# Substitutions in a minibinder against a cupredoxin-like domain protein

The target is a cupredoxin-like domain protein from Rickettsieae.

Target sequence: MVIKDHKFEPSEIHVHANKRIELIIENLDDSVEEFESRDLKREKIIPAHSTVKIMLPPLKQGSYKFFGEFNEETAQGVIIVE

Starting minibinder: DDEDEAYRFILRKYKELKRETGGRGLKEFRAAITAAMNTARSSAELKRRVAEAYDRLIEEARRR

Folding the sequences together gives this model.
């Protein structure tokens, strides 16, 4: 997953339930961004031109919203666990 | 580790400014944070520059 033009691409991610997931996010923008989700209880700043890894525990089926605090009107997404 | 603490500090201050001002000054604060992250030579310098920007912006917002 990447951040470009203050958006997460792709904004919809499909993963399997009950498996640990490593989410790799590369920020291609010149500005700071963040991955934040209340549903996942995760917050991580992603500096400009940087890559971060976010470890997710095994999740039950459902939709888990996320957004970037610094550009929350455009940087949004969802993880669909199936 | 010191870098992670600095990033958590930055996020906390950003959320605090948004809460205290209703969003006023956030654009300027985002710019200050980006500049500090690009140019600061240490976590301490990064935090200091962010705190200074926060203090300036929060005081400006409260004068109205």
């Amino acid at each position: 997953m990447v951040i470009k033009d203050h958006k997460f691409e792709p904004s919809e991610i499909h993963v399997h339930a009950n498996k640990r997931i490593e989410l790799i996010i590369e920020n291609l923008d010149d500005s700071v961004e963040e991955f934040e989700s209340r549903d996942l209880k995760r917050e991580k700043i992603i500096p400009a031109h940087s890559t971060v890894k976010i470890m997710l525990p095994p999740l039950k089926q459902g939709s888990y919203k996320f957004f970037g605090e610094f550009n929350e009107e455009t940087a949004q997404g969802v993880i669909i666990v199936e | 580790d010191d870098e992670d603490e600095a990033y958590r500090f930055i996020l906390r201050k950003y959320k605090e400014l948004k809460r205290e001002t209703g969003g006023r000054g956030l654009k300027e604060f985002r710019a200050a944070i980006t500049a500090a992250m690009n140019t600061a030579r240490s976590s301490a310098e990064l935090k200091r520059r962010v705190a200074e920007a926060y203090d300036r912006l929060i005081e400006e917002a409260r004068r109205r």

All structures and outcomes here are computed predictions, not experimental measurements.

## Candidate 1: Y14F, L26A, R30T

The binder's Tyr14 rests against target Glu69 and Phe70, while its Arg30 touches Phe70 and hydrogen-bonds to that residue's backbone. Binder Leu26 makes no lasting target contact.

Predicted binding after these substitutions: improved, making this the working design. Phe14 and Thr30 preserve the packing, although the hydrogen bond disappears, as does a salt bridge from binder Asp4 to target Lys44. Packing around Phe70 may matter more than those polar links, but no substitution can be credited alone.

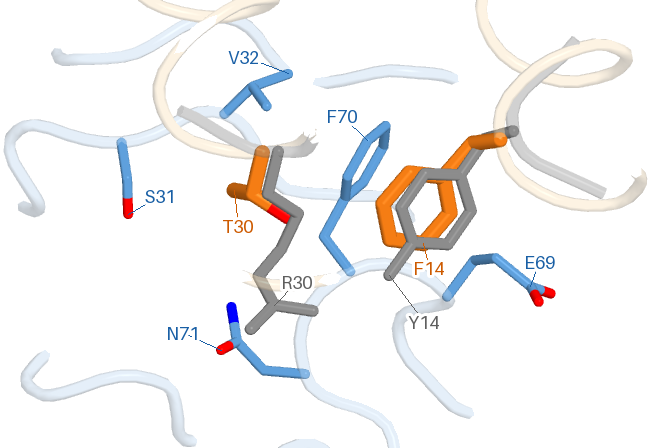
Y14F and R30T (old side chains gray, new ones orange) beside target Ser31, Val32, Glu69, Phe70 and Asn71 (blue). Dashes in these pictures mark polar contacts in a single prediction; a bond that most other predictions lack is treated as absent in the text.

## Candidate 2: D2P, Y7H, Y54F

Tyr7, on the binder's first helix, lies against target Ile45 and Pro47. Binder Asp2 and Tyr54 have no regular partner on the target.

The computed call on binding is favorable, and this becomes the working design. His7 reaches only Ile45, which binder Met37 now touches too. The smaller ring may let the methionine settle closer, though the other substitutions could contribute.

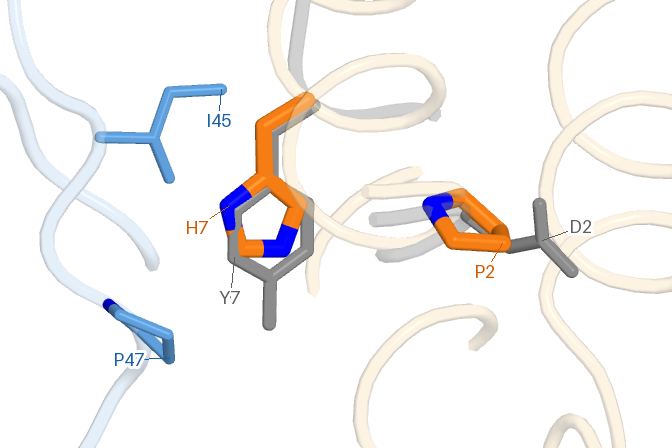
Y7H and D2P, with target Ile45 and Pro47.

## Candidate 3: F14L, K15Q, M37I

Binder Phe14 touches target Glu69 and Phe70, and its neighbor Lys15 forms salt bridges with target Glu36 and Glu43 while leaning on Glu69. From the binder's second helix, Met37 covers target Val32, Ile45 and Pro47.

Basically, this set pushes predicted binding far downward, and it is dropped. Leu14 keeps the same partners, but Gln15 trades the salt bridges for a hydrogen bond to Glu69, and Ile37 misses Ile45. Lost positive charge and shorter hydrophobic reach are both plausible causes.

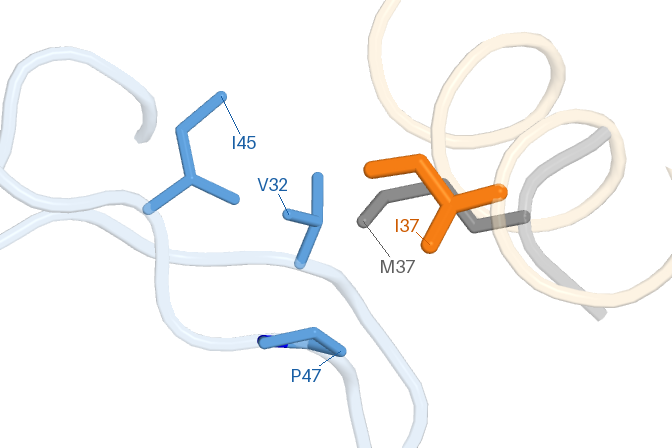
M37I beside target Val32, Ile45 and Pro47.

## Candidate 4: D4E, F14Q, K15V

In the working design, Asp4 again pairs with target Lys44. Binder Phe14 meets target Glu69 and Phe70, and binder Lys15 bridges target Glu36 and Glu43.

Expected binding after the change: greatly reduced, so the working design stays. The candidate cannot be placed reliably on the target, leaving its contacts unknown. Since D4E preserves charge, losing the aromatic ring and the lysine seems the likelier cost.

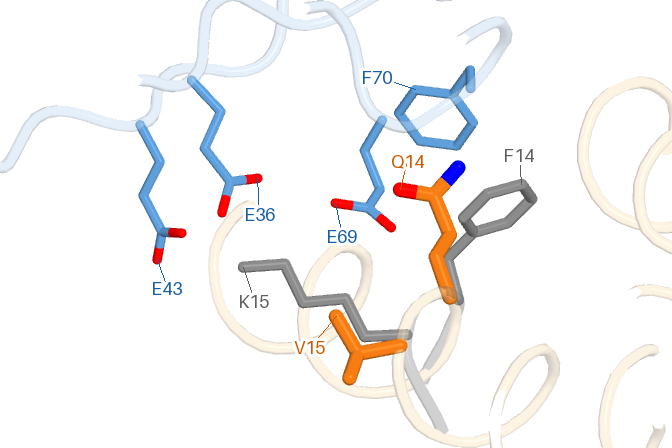
K15V and F14Q, overlaid on the earlier pose, with target Glu36, Glu43, Glu69 and Phe70.

## Candidate 5: K15M, K18N, T34I

Binder Lys15 pairs with target Glu36 and Glu43, and binder Lys18 with target Glu69 and Glu72, also hydrogen-bonding to Glu69's backbone. Binder Thr34 touches target Ser31 and hydrogen-bonds to the backbone of target Val32.

The prediction for binding is strongly unfavorable, and nothing carries forward. No dependable complex emerges. Removing both lysines probably leaves the target's acidic patch without countercharges, and isoleucine lacks threonine's hydrogen-bonding hydroxyl.

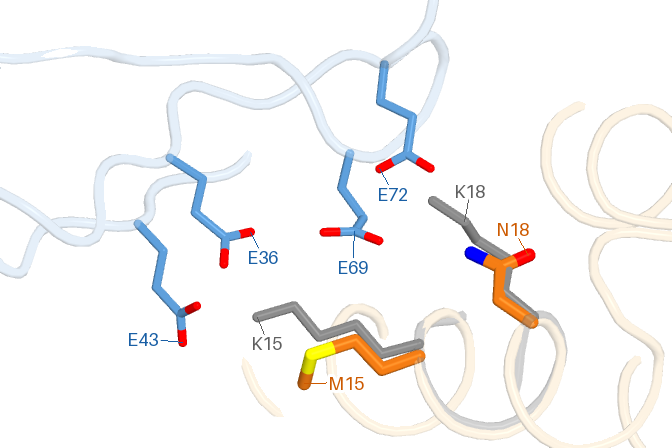
K15M and K18N, overlaid on the earlier pose, with target Glu36, Glu43, Glu69 and Glu72.

## Candidate 6: L11K, F14Y, T34I

The binder's Leu11 nestles among target Glu34, Glu43 and Glu69. Its Phe14 contacts target Glu69 and Phe70, and its Thr34 meets target Ser31 and Val32.

These substitutions push modelled binding sharply downward and are discarded. The binder's placement is uncertain. Lysine among glutamates might sound attractive, but glutamate also has a nonpolar stem, against which leucine may fit better. The accompanying substitutions could equally be responsible.

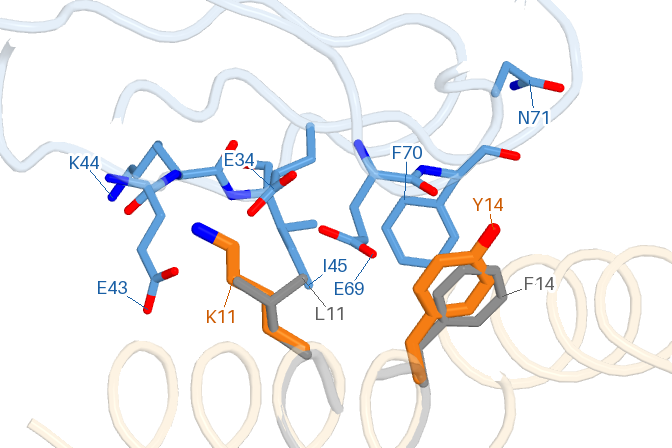
L11K and F14Y, overlaid on the earlier pose, with target residues including Glu34, Glu43, Glu69 and Phe70.

## Candidate 7: D4Q, L11W, F14E

Binder Asp4 pairs with target Lys44, while binder Leu11 and Phe14 together cover target Glu34, Glu43, Glu69 and Phe70.

Predicted binding after this combination: much reduced, leaving the working design as it is. There is no trustworthy arrangement to inspect. Plausibly, the new Glu14 repels target Glu69, and tryptophan is too bulky for the leucine's space.

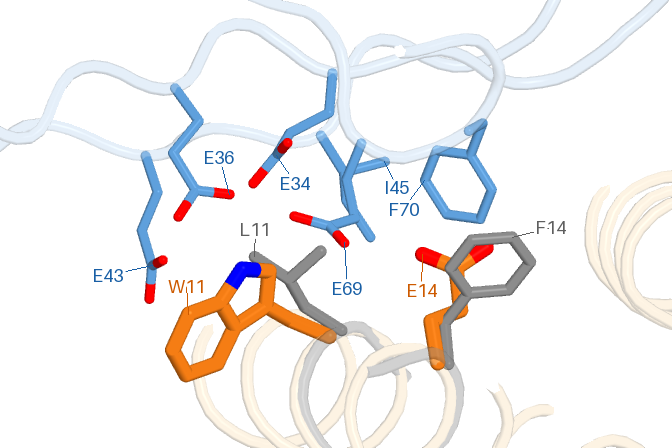
L11W and F14E, overlaid on the earlier pose, with target residues including Glu34, Glu43, Glu69 and Phe70.

## Candidate 8: D4Y, I10K, F14Y

The binder's Ile10 leans on target Ile45, its Asp4 pairs with target Lys44, and its Phe14 touches target Glu69 and Phe70.

The computed verdict on binding is heavily unfavorable, and the candidate is set aside. Its contacts cannot be assigned with confidence. The starting design accommodates Tyr14, so suspicion falls more on placing a charge against hydrophobic Ile45, or on the bulky Tyr4.

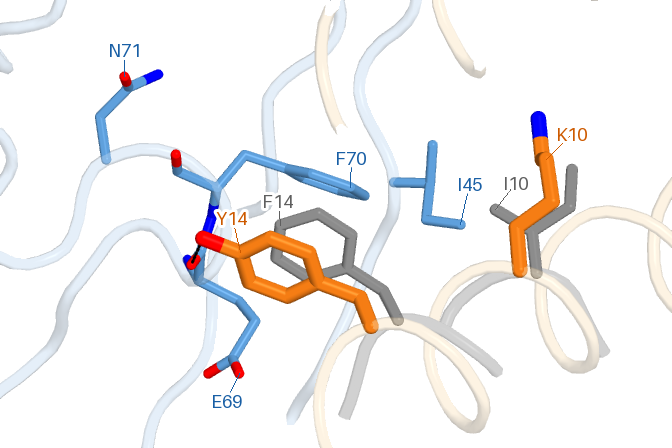
F14Y and I10K with target Ile45, Glu69, Phe70 and Asn71.

## Candidate 9: L11Y, T30E, M37L

Binder Leu11 sits against target Glu34, Glu43 and Glu69. On the binder's second helix, Thr30 touches target Phe70 and Met37 spans target Val32, Ile45 and Pro47.

In short, the trio drives expected binding far downward and is not kept. No convincing binding geometry is found. Tyrosine may crowd position 11, glutamate brings negative charge toward an acidic surface, and leucine may lack methionine's reach.

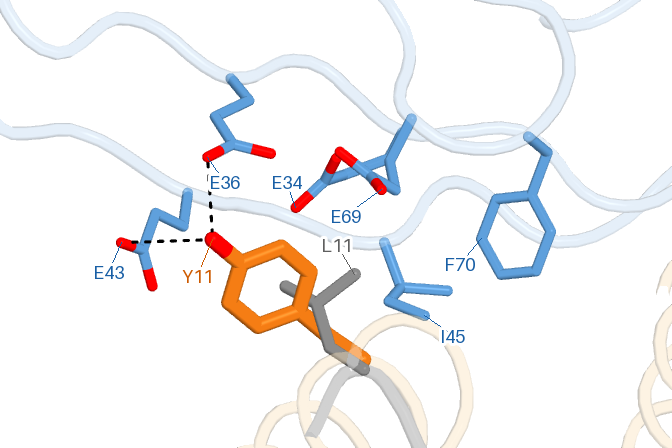
L11Y with target Glu34, Glu36, Glu43, Ile45, Glu69 and Phe70.

## Candidate 10: D1S, A44S, E59A

Asp1 begins the binder, and Ala44 and Glu59 belong to its third helix. None consistently touches the target.

Modelled binding after these substitutions: improved, and all three enter the working design. The new residues also stay off the target, so contacts do not explain the gain. Shedding negative charge might ease the approach to an acidic surface.

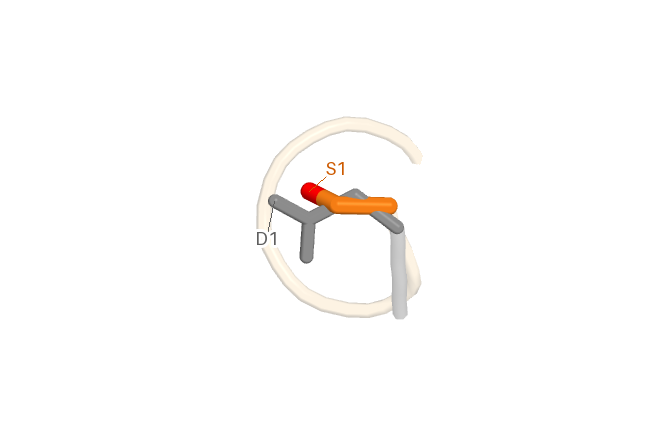
D1S, with no target residue near enough to draw.

## Candidate 11: I10K, K15A, M37V

Binder Ile10 and Met37 share target Ile45, with Met37 also reaching target Val32 and Pro47. Binder Lys15 bridges target Glu36 and Glu43.

The call on predicted binding is very unfavorable, so the working design stands. The modelled complex is too uncertain to read. These substitutions probably weaken hydrophobic packing and charge pairing together, and a lysine at position 10 does not appear to compensate.

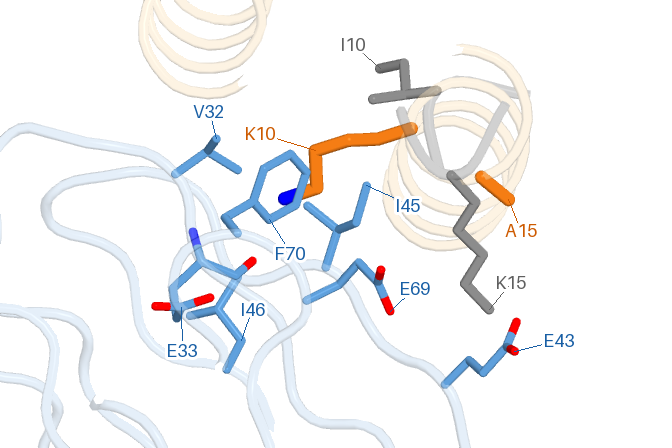
K15A and I10K, overlaid on the earlier pose, with target residues including Val32, Glu43, Ile45 and Glu69.

## Candidate 12: I10T

Only binder Ile10 changes, a residue that rests on target Ile45.

Basically, I10T moves predicted binding almost nowhere, and the working design keeps isoleucine. Thr10 still touches Ile45. Threonine branches at the same carbon as isoleucine, so a compact, uncharged side chain may be enough here.

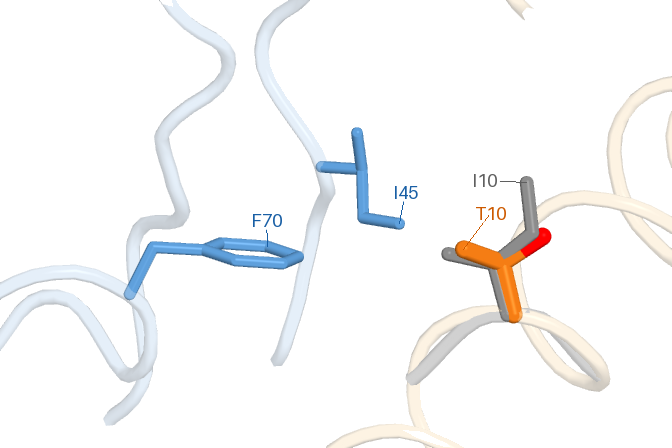
I10T beside target Ile45 and Phe70.

## Candidate 13: E3R, I10T, F29M

Binder Ile10, which contacts target Ile45, now changes alongside binder Glu3 and Phe29, neither of which has a persistent target partner.

Expected binding after this set: essentially unchanged, and it is not adopted. Thr10 holds on to Ile45, while binder His7 loses touch with it. That histidine contact may be dispensable, and making the binder more positive evidently guarantees no gain.

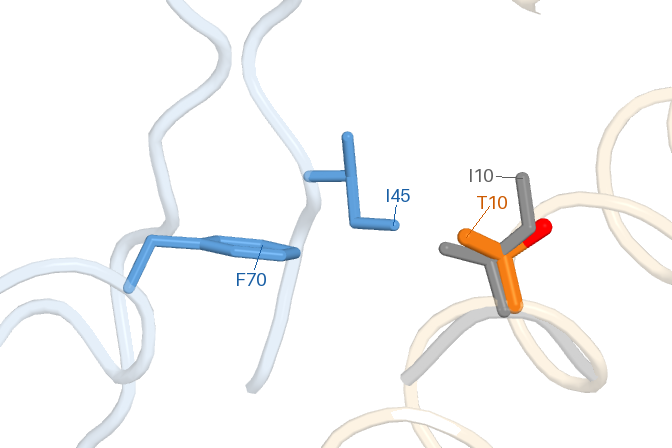
I10T in this combination, with target Ile45 and Phe70.

## Candidate 14: H7E, L11V, K15E

Along the binder's first helix, His7 touches target Ile45, Leu11 meets target Glu34, Glu43 and Glu69, and Lys15 pairs with target Glu36 and Glu43.

The computed effect on binding is strongly unfavorable, and the candidate is dropped. Glu7 gains a salt bridge to target Lys44 and a hydrogen bond to Ile45's backbone. However, Val11 touches only Glu34 and Ile45, and Glu15 faces the like charges of Glu36, Glu43 and Glu69. Repulsion and altered packing likely outweigh the new bonds.

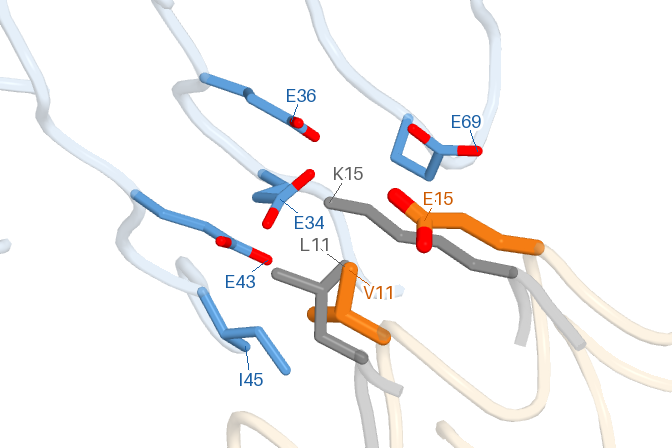
L11V and K15E with target Glu34, Glu36, Glu43, Ile45 and Glu69.

## Candidate 15: R64Q

Arg64 ends the binder chain and has no sustained contact with the target.

Put simply, R64Q pushes predicted binding upward, and it joins the working design. The gain belongs to this substitution alone, yet Gln64 has no target partner either, so the contacts offer no explanation.

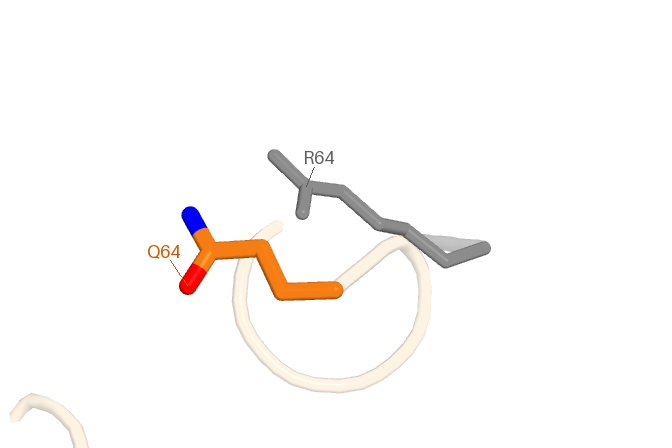
R64Q, with the old binder overlaid on the new pose and no target residue near enough to draw.

## Candidate 16: D4K, H7W, M37V

Binder Asp4 now only grazes target Lys44. The binder's His7 touches target Ile45, and its Met37 covers target Val32, Ile45 and Pro47.

Predicted binding after these substitutions: greatly reduced, so they are not kept. Trp7 reaches both Ile45 and Pro47, but Val37 retains only Pro47 and Lys4 finds no stable partner. Binder Lys18 gains packing against target Glu69. Shortening Met37 is a likely cost, though the other substitutions may share the blame.

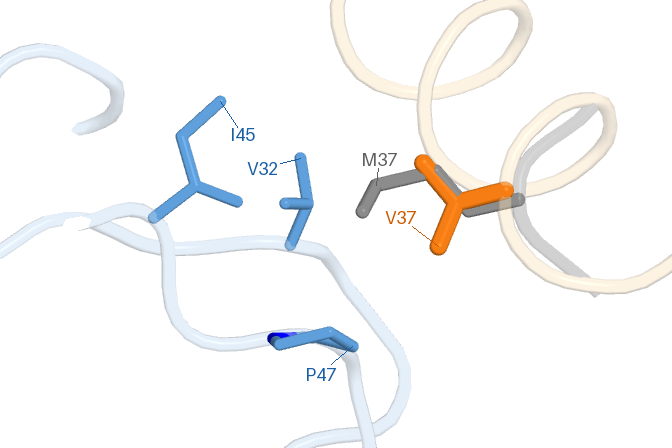
M37V beside target Val32, Ile45 and Pro47.

## The resulting design

Candidate 15 is the best overall, with a confidently modelled interface and far better predicted binding than the start. It carries D1S, D2P, Y7H, Y14F, L26A, R30T, A44S, Y54F, E59A and R64Q.

Final sequence: SPEDEAHRFILRKFKELKRETGGRGAKEFTAAITAAMNTARSSSELKRRVAEAFDRLIAEARRQ

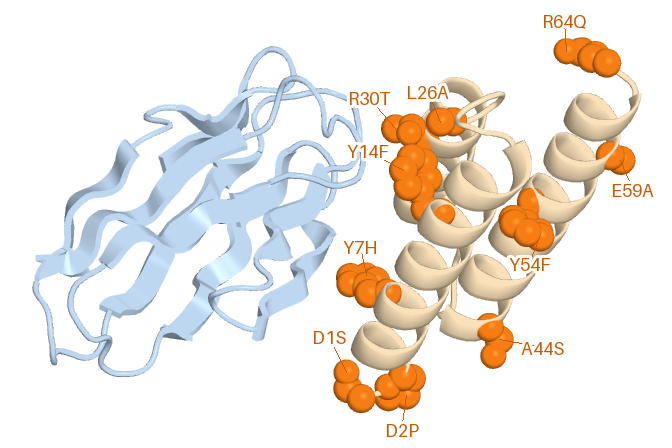
The whole complex, with the target pale blue, the binder pale orange and side chains that differ from the start as orange spheres.

## What this target wants from a binder

The predictions favor well-placed positive charge: binder Lys15 against target Glu36 and Glu43, and binder Lys18 against target Glu69 and Glu72.

They also favor fitted nonpolar packing. The binder's medium-sized Leu11 ends up against target Glu34, Glu43, Ile45 and Phe70, and its aromatic Phe14 against target Glu69 and Phe70. Its long, flexible Met37 spans target Val32, Ile45 and Pro47. Binder Ile33 adds packing on Val32 and Phe70, and binder Thr34 hydrogen-bonds to Val32's backbone. Modest side chains suffice at binder positions 7, 10 and 30.

The predictions argue against neutralizing or reversing binder Lys15, resizing or charging Leu11, replacing Phe14 with glutamine or glutamate, shortening Met37, or introducing Lys10, Glu30 or Ile34. Each warning comes from combined substitutions, so individual blame remains an inference. The favored route keeps the central contacts while also exploring positions away from the interface.